The target is a LysR-family helix-turn-helix regulatory protein from Stella, or possibly one domain of it. The binding site spans neighboring helices and adjoining loops, mixing hydrophobic patches with polar and charged side chains.

Target sequence: MPSDEDAIRQQLRQRNLEAFRIVCETGSVTRAAERLKLSQPAVSQLIARIERSFGLRLFDRGLGRRLEATPAARALYLDVCRTLDAMARLEAAAVSLAKTRPAVKAGYGSDLSFYGD

Starting minibinder, 64 residues: MTEEEAERFAEALAGMTREQALEYALEQGVSEEDYRRVMASVKYFDGDDIDEALREYRRALRAA

Folding the sequences together gives this model.
């Protein structure tokens, strides 16, 4: 059985955090699905998995109303936004470095190792 | 389509991208009424979410 920390860590993927942020901002699974190019049931499953893994209730479903973020979700929202921003900065830095090729360039060999593994 | 069938269909869609899900539903000949039942089975959906999903499906039906 995974520990509580292992279960939480498994849900700290960029796609999951993006889904959480969009639902917090819009109150809409459908809007998040549109932005992430996922099916609506896919986003619903992502949110449900996050709630189970964190052991927290993150959204309340009202009759005929948009989803509302709970206090726990609002508290996590700030950390999620900072995390996603940090990921974006890291990606931009890596892309920039790859284009400029630092002085320790290995000639042709580094170009052949783009297996994204 | 029964409620159980709609739930199973929604589960199948959960493994797909948005474009794949629309294509799959069209390929399976899902009526607009049955698509509503599928979306009504999705957790966290309210009537506004269902209506948005149906507008999208209608658009896909016209384009097909």
């Amino acid at each position: 059985m995974p520990s509580d920390e292992d279960a939480i860590r498994q849900q700290l993927r960029q796609r999951n955090l993006e889904a959480f942020r969009i639902v917090c901002e819009t109150g809409s699974v459908t809007r998040a699905a549109e932005r992430l190019k996922l099916s609506q049931p896919a986003v619903s499953q992502l949110i449900a998995r996050i709630e189970r893994s964190f052991g927290l209730r993150l959204f309340d479903r009202g009759l005929g109303r948009r989803l509302e973020a709970t206090p726990a979700a609002r508290a996590l929202y700030l950390d999620v936004c900072r995390t996603l921003d940090a990921m974006a900065r890291l990606e931009a830095a890596a892309v920039s470095l790859a284009k400029t090729r630092p002085a320790v360039k290995a000639g042709y060999g580094s170009d052949l190792s783009f297996y994204g593994d | 389509m029964t409620e159980e069938e709609a739930e199973r269909f929604a589960e199948a869609l959960a493994g797909m991208t948005r474009e794949q899900a629309l294509e799959y539903a069209l390929e399976q000949g899902v009526s607009e009424e049955d698509y509503r039942r599928v979306m009504a089975s999705v957790k966290y959906f309210d009537g506004d979410d269902i209506d948005e999903a149906l507008r999208e499906y209608r658009r896909a039906l016209r384009a097909a």

Every structure and binding effect here is computed by a predictive model, not measured. Each variant is compared with the template, the best design so far. Mutations are always in the binder, and target residues are labeled as such.

## Variant 1: p.Asp46Ser

Loop residue Asp46 rests against target Arg65. The modeled complex suggests that p.Asp46Ser tightens binding. Serine hydrogen-bonds to the backbone of target Arg65 and touches target Arg66, while binder Asp49 gains contact with target Val29. A small hydroxyl may fit well against this target loop. The variant becomes the template.

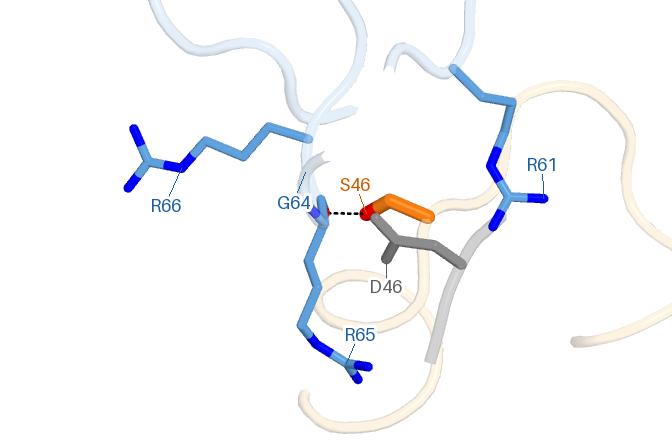
p.Asp46Ser, with the old side chain gray, the new one orange, and target Arg61, Gly64, Arg65 and Arg66 blue. Here and below, any dashes link polar atoms that lie close in one sampled model; the discussion ignores those that don't recur across predictions.

## Variant 2: p.Tyr44Arg

Loop residue Tyr44 lies against target Ser44, Ile47, Ala48 and Leu67 and hydrogen-bonds to target Glu51. As I read the prediction, p.Tyr44Arg is a large loss for binding. No reliable pose emerges. Arginine could pair with the glutamate, but probably cannot replace a ring on this largely hydrophobic patch.

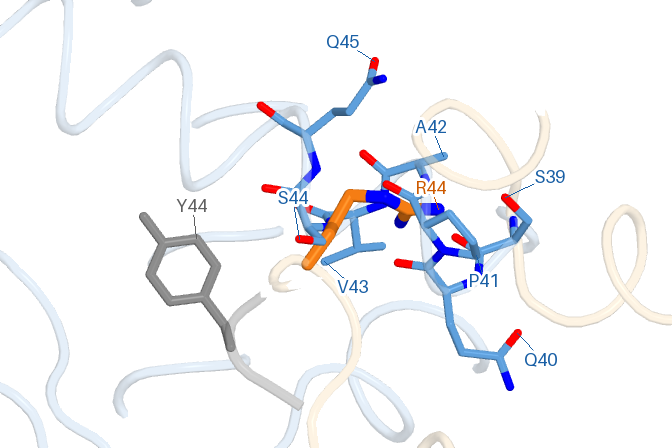
p.Tyr44Arg laid onto the template's pose, with target Ser39 through Gln45.

## Variant 3: p.Asp48Glu

Asp48, in helix 4, forms a salt bridge with target Arg65. The predicted verdict on p.Asp48Glu is an equivalent binder. Glutamate still touches target Arg65 but pairs with target Arg66, apparently an even trade. The template keeps Asp48.

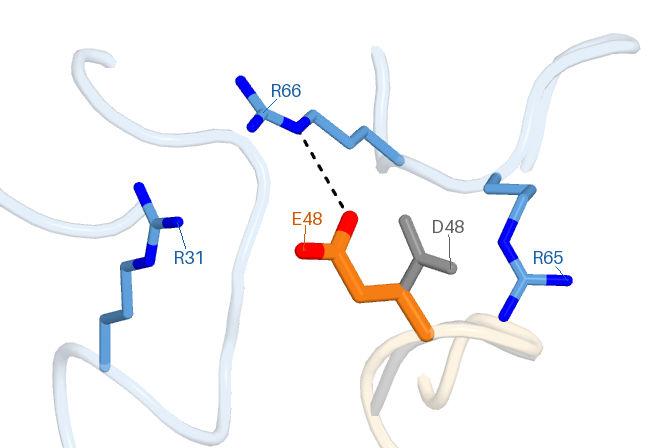
p.Asp48Glu with target Arg31, Arg65 and Arg66.

## Variant 4: p.Ala14Tyr

Ala14, in helix 1, nestles against target Pro41 and Gln45. Here p.Ala14Tyr is predicted to disfavor binding. The model cannot place the variant with confidence, perhaps because the ring needs more room than this spot offers. Alanine stays.

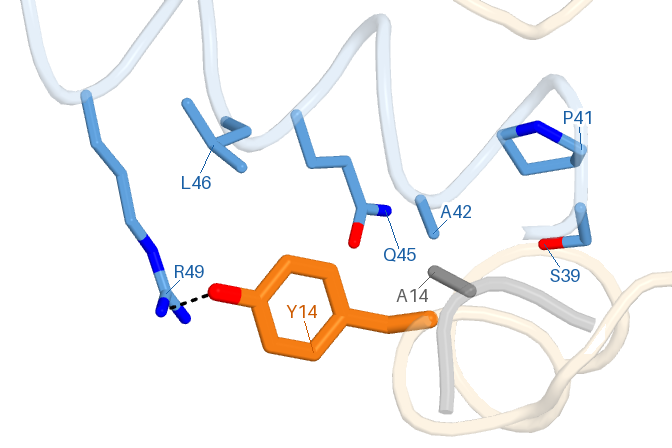
p.Ala14Tyr with target Pro41, Gln45 and nearby residues.

## Variant 5: p.Ala14Val

A smaller enlargement, p.Ala14Val, alters the same contact with target Pro41 and Gln45. Modeling suggests that it loosens binding. The pose is again uncertain. Even valine may be too bulky, and its branching suits a helix less well than alanine, which is retained.

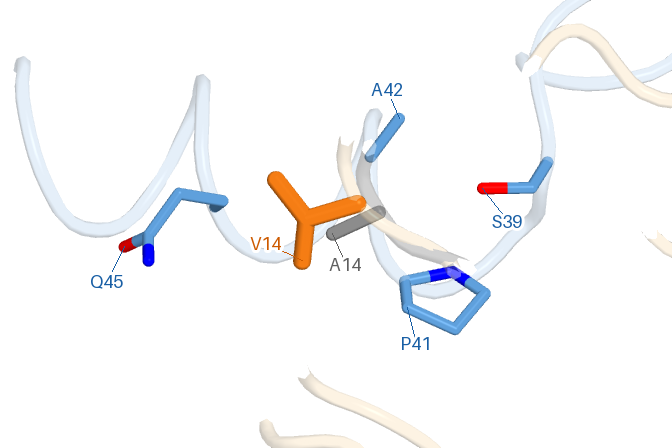
p.Ala14Val with target Ser39, Pro41, Ala42 and Gln45.

## Variant 6: p.Leu13Thr

Leu13, in helix 1, touches target Pro41, and its backbone hydrogen-bonds to target Ser39. I read p.Leu13Thr as a large predicted loss for binding. There is no dependable pose to inspect, but threonine branches close to the backbone and may unsettle the helix presenting that bond. Leucine stays.

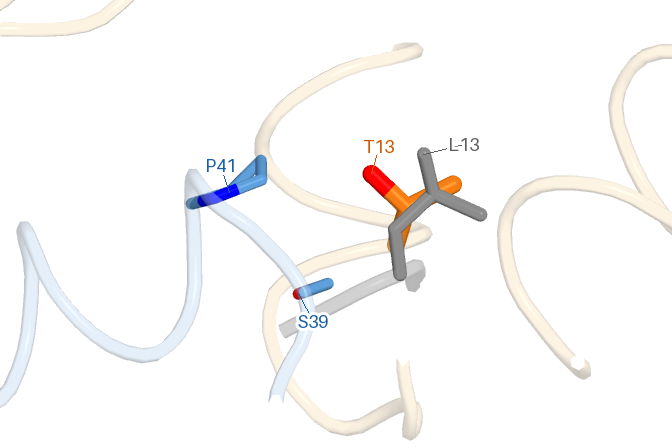
p.Leu13Thr with target Ser39 and Pro41.

## Variant 7: p.Asp51Leu

Asp51, in helix 4, makes a salt bridge with target Arg65. For p.Asp51Leu, the computed verdict is a severely impaired binder. Its placement is unresolved. Leucine cannot pair with arginine's charge, a likely reason for the decline, and the template keeps aspartate.

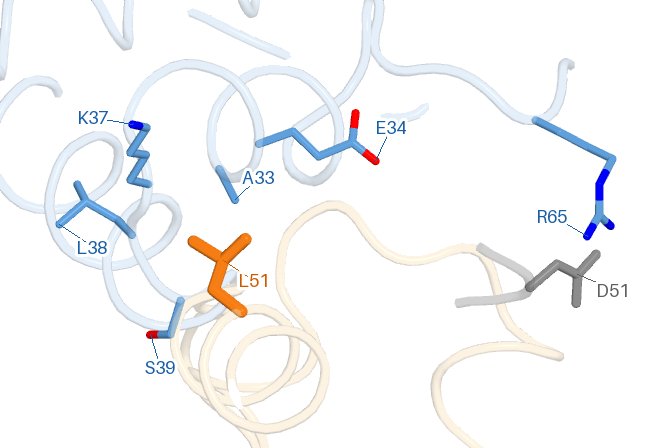
p.Asp51Leu laid onto the template's pose, with target residues including Lys37 and Arg65.

## Variant 8: p.Lys43Val

Loop residue Lys43 hydrogen-bonds through its backbone to target Ser44. At this position, p.Lys43Val is expected to disfavor binding. The bond survives, so the contacts do not explain the result. Lost charge or altered loop flexibility may matter. Lysine remains.

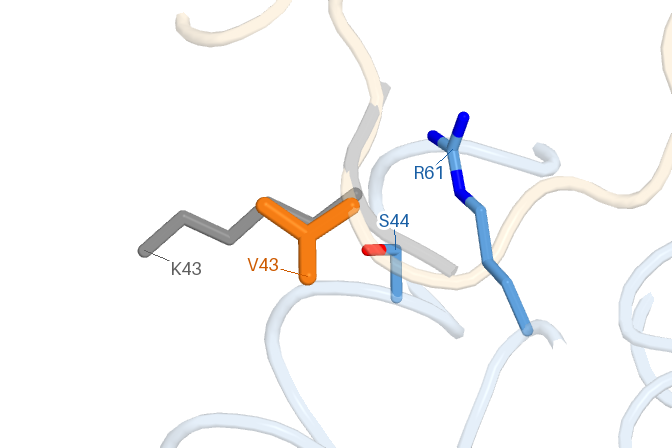
p.Lys43Val with target Ser44 and Arg61.

## Variant 9: p.Tyr44Lys

The mutation p.Tyr44Lys replaces the ring that covers target Ile47, Ala48 and Leu67 and bonds to target Glu51. The model suggests much looser binding and offers no trustworthy pose. As with arginine, a flexible, positive chain seems a poor substitute for aromatic packing. Tyrosine stays.

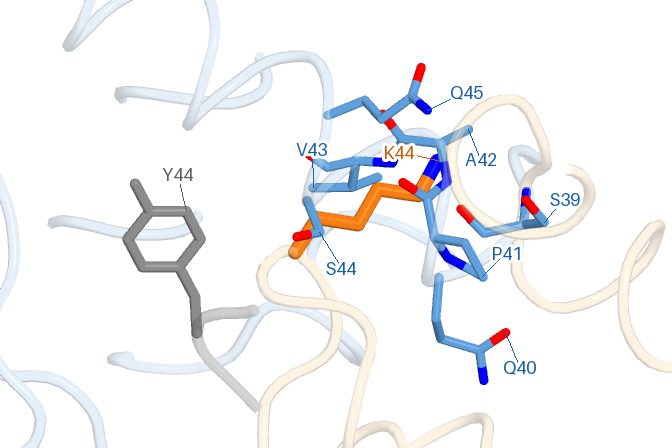
p.Tyr44Lys laid onto the template's pose, with target Ser39 through Gln45.

## Variant 10: p.Ser41Gln and p.Ser46Asp

Ser41, in helix 3, has no lasting target contact, while loop residue Ser46 engages target Arg65 and Arg66. By my reading, p.Ser41Gln with the reversion p.Ser46Asp is a predicted gain for binding. Gln41 also lacks a steady partner, and Asp46 only grazes target Arg61, Gly64 and Arg65.

Elsewhere, binder Lys43 gains a salt bridge with target Glu51, binder Tyr44 trades target Ser44 and Ala48 for target Phe59, and binder Asp49 loses a hydrogen bond to target Ser28. This new template differs from the start only by Gln41, which may help indirectly by repositioning the following loop.

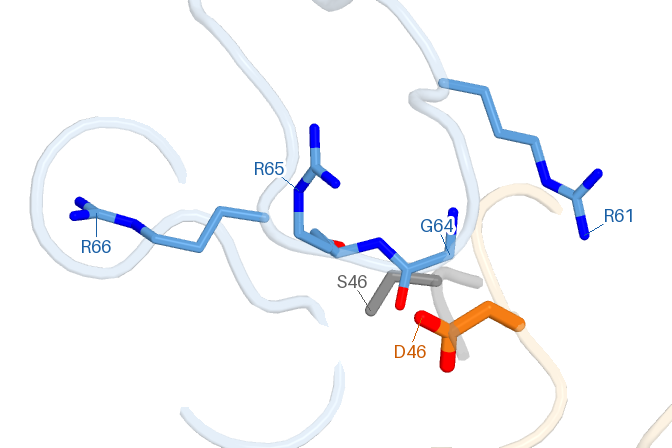
p.Ser46Asp with target Arg61, Gly64, Arg65 and Arg66.

## Variant 11: p.Asp48Glu

In this template, Asp48 has no persistent target contact. The modeled verdict on p.Asp48Glu is an equivalent binder. Glutamate forms a salt bridge with target Arg65, but binder Glu52 loses its own with target Arg31, so the effects may cancel. The mutation is not kept.

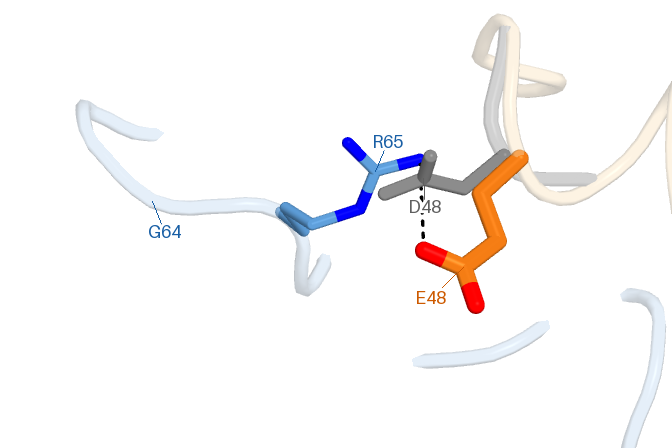
p.Asp48Glu with target Gly64 and Arg65.

## Variant 12: p.Phe45Met

Loop residue Phe45 sits against target Val29 and Gln40, its backbone bonded to target Arg61. The modeled complex indicates that p.Phe45Met tightens binding. Methionine preserves those contacts, and binder Tyr44 regains target Ser44 and Ala48. Binder Met39 shifts from target Pro41 to target Gln40, while binder Lys43 loses its salt bridge. A flexible hydrophobic chain may let the loop settle more closely. This becomes the template.

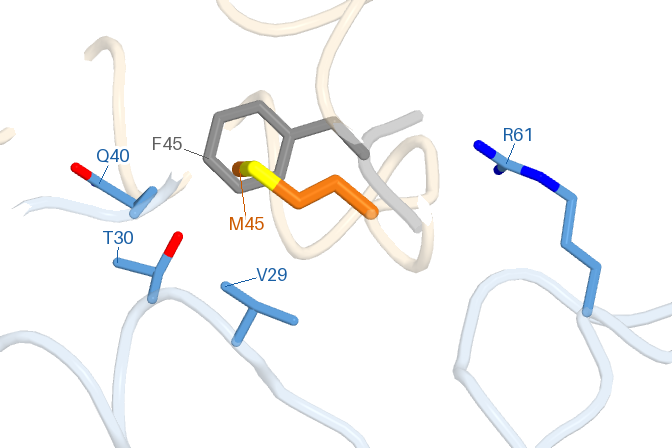
p.Phe45Met with target Val29, Thr30, Gln40 and Arg61.

## Variant 13: p.Met39Tyr

Met39, in helix 3, leans on target Gln40. As I see the prediction, p.Met39Tyr is a large loss for binding. Yet tyrosine hydrogen-bonds to target Gln40 and touches target Pro41, and the backbone of binder Met16 gains a bond to target Ser39. These contacts do not explain the loss, though accommodating the ring may strain the interface. Methionine stays.

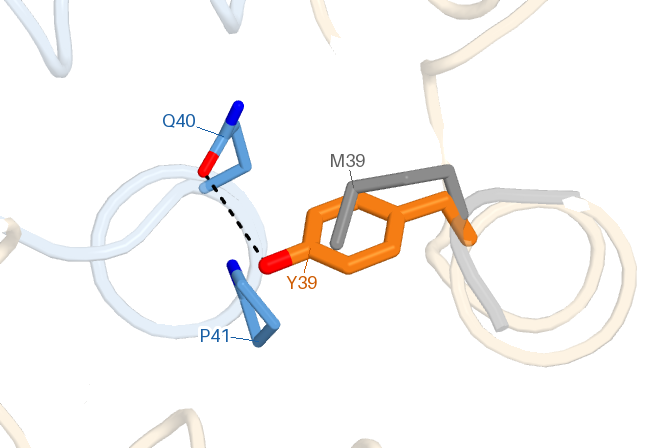
p.Met39Tyr with target Gln40 and Pro41.

## Variant 14: p.Arg18Met and p.Met45Glu

Arg18, in helix 2, lies along target Lys37 and Leu38, sharing a backbone hydrogen bond with the former. Met45 covers target Val29 and Gln40. Together, p.Arg18Met and p.Met45Glu are predicted to strongly disfavor binding. No convincing pose results. Placing a charge against valine could be costly, but neither mutation is isolated, and neither is kept.

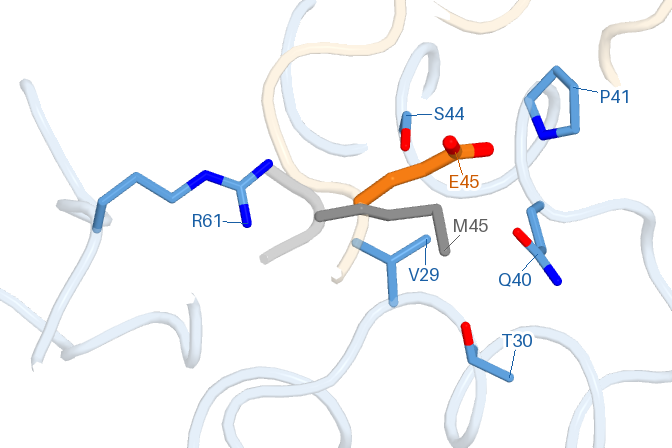
p.Met45Glu with target Val29, Gln40, Arg61 and nearby residues.

## Variant 15: p.Leu13Ala and p.Ala14Ser

Leu13 and Ala14 both touch target Pro41, and Ala14 also meets target Gln45. Modeling suggests that p.Leu13Ala with p.Ala14Ser leaves binding about the same. Ala13 loses the proline contact but retains the backbone bond to target Ser39, which binder Met16 now bonds to as well. Ser14 keeps its packing and adds a hydrogen bond to target Gln45, so new bonds may offset lost packing. The template is unchanged.

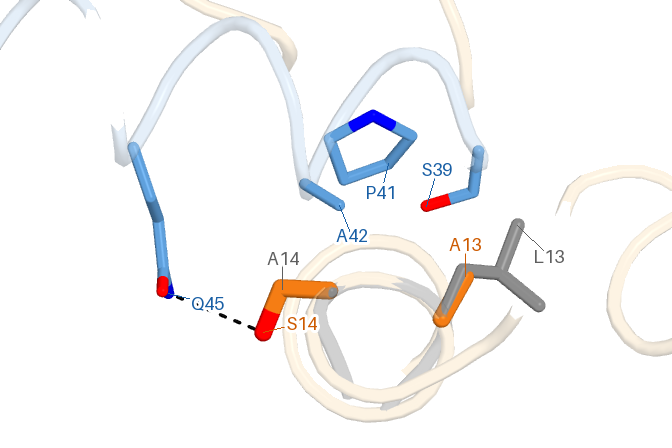
p.Leu13Ala and p.Ala14Ser with target Ser39, Pro41, Ala42 and Gln45.

## Variant 16: p.Glu52Gln

Glu52, in helix 4, touches target Thr30 and pairs with target Arg31, but lies near the like charge of target Glu34. Here p.Glu52Gln has a neutral predicted influence on binding. Glutamine keeps the threonine contact, plausibly shedding attraction and repulsion together, while binder Glu56 now lies near target Glu34. Glutamate stays.

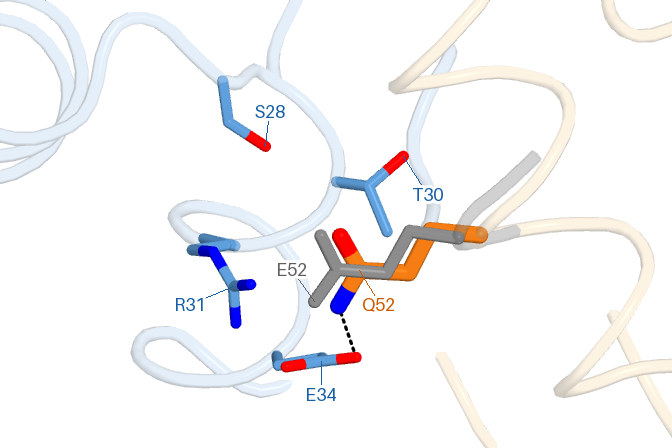
p.Glu52Gln with target Ser28, Thr30, Arg31 and Glu34.

## What this target wants

The best design is variant 12, carrying p.Ser41Gln and p.Phe45Met. Its interface is confidently modeled, and its predicted binding is far better than the starting design's.

Final sequence: MTEEEAERFAEALAGMTREQALEYALEQGVSEEDYRRVMAQVKYMDGDDIDEALREYRRALRAA

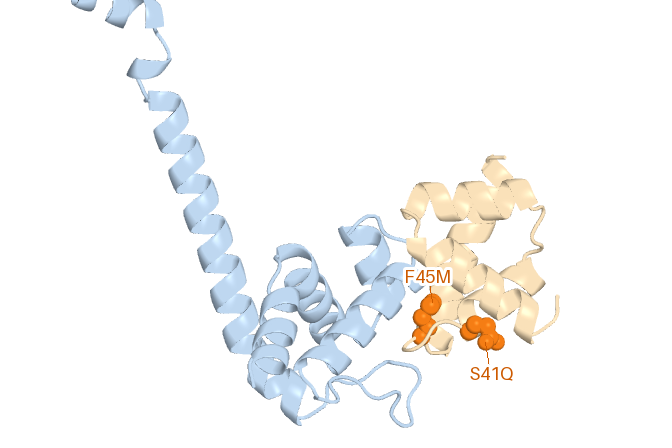
The final complex, with the target pale blue, the binder pale orange, and the side chains from p.Ser41Gln and p.Phe45Met as orange spheres.

The predictions favor a binder loop with Tyr44 on the patch formed by target Ile47, Ala48, Phe59 and Leu67, bonded to target Glu51. Beside it they prefer flexible, hydrophobic Met45, lysine over valine at 43, and Gln41, which appears to act indirectly.

Around target Ser39 to Pro41, they favor backbone hydrogen bonds, a helix-friendly residue at binder position 13, a small one at 14 and methionine at 39. In helix 4, the binder's acidic Asp51 pairs with target Arg65, and its Asp49 bonds to target Ser28 and Thr30, though that position is untested. Binder positions 48 and 52 tolerate conservative changes.

The predictions argue against positive side chains at binder position 44, threonine at 13, bulk at 14, tyrosine at 39, leucine at 51, and Met18 combined with Glu45.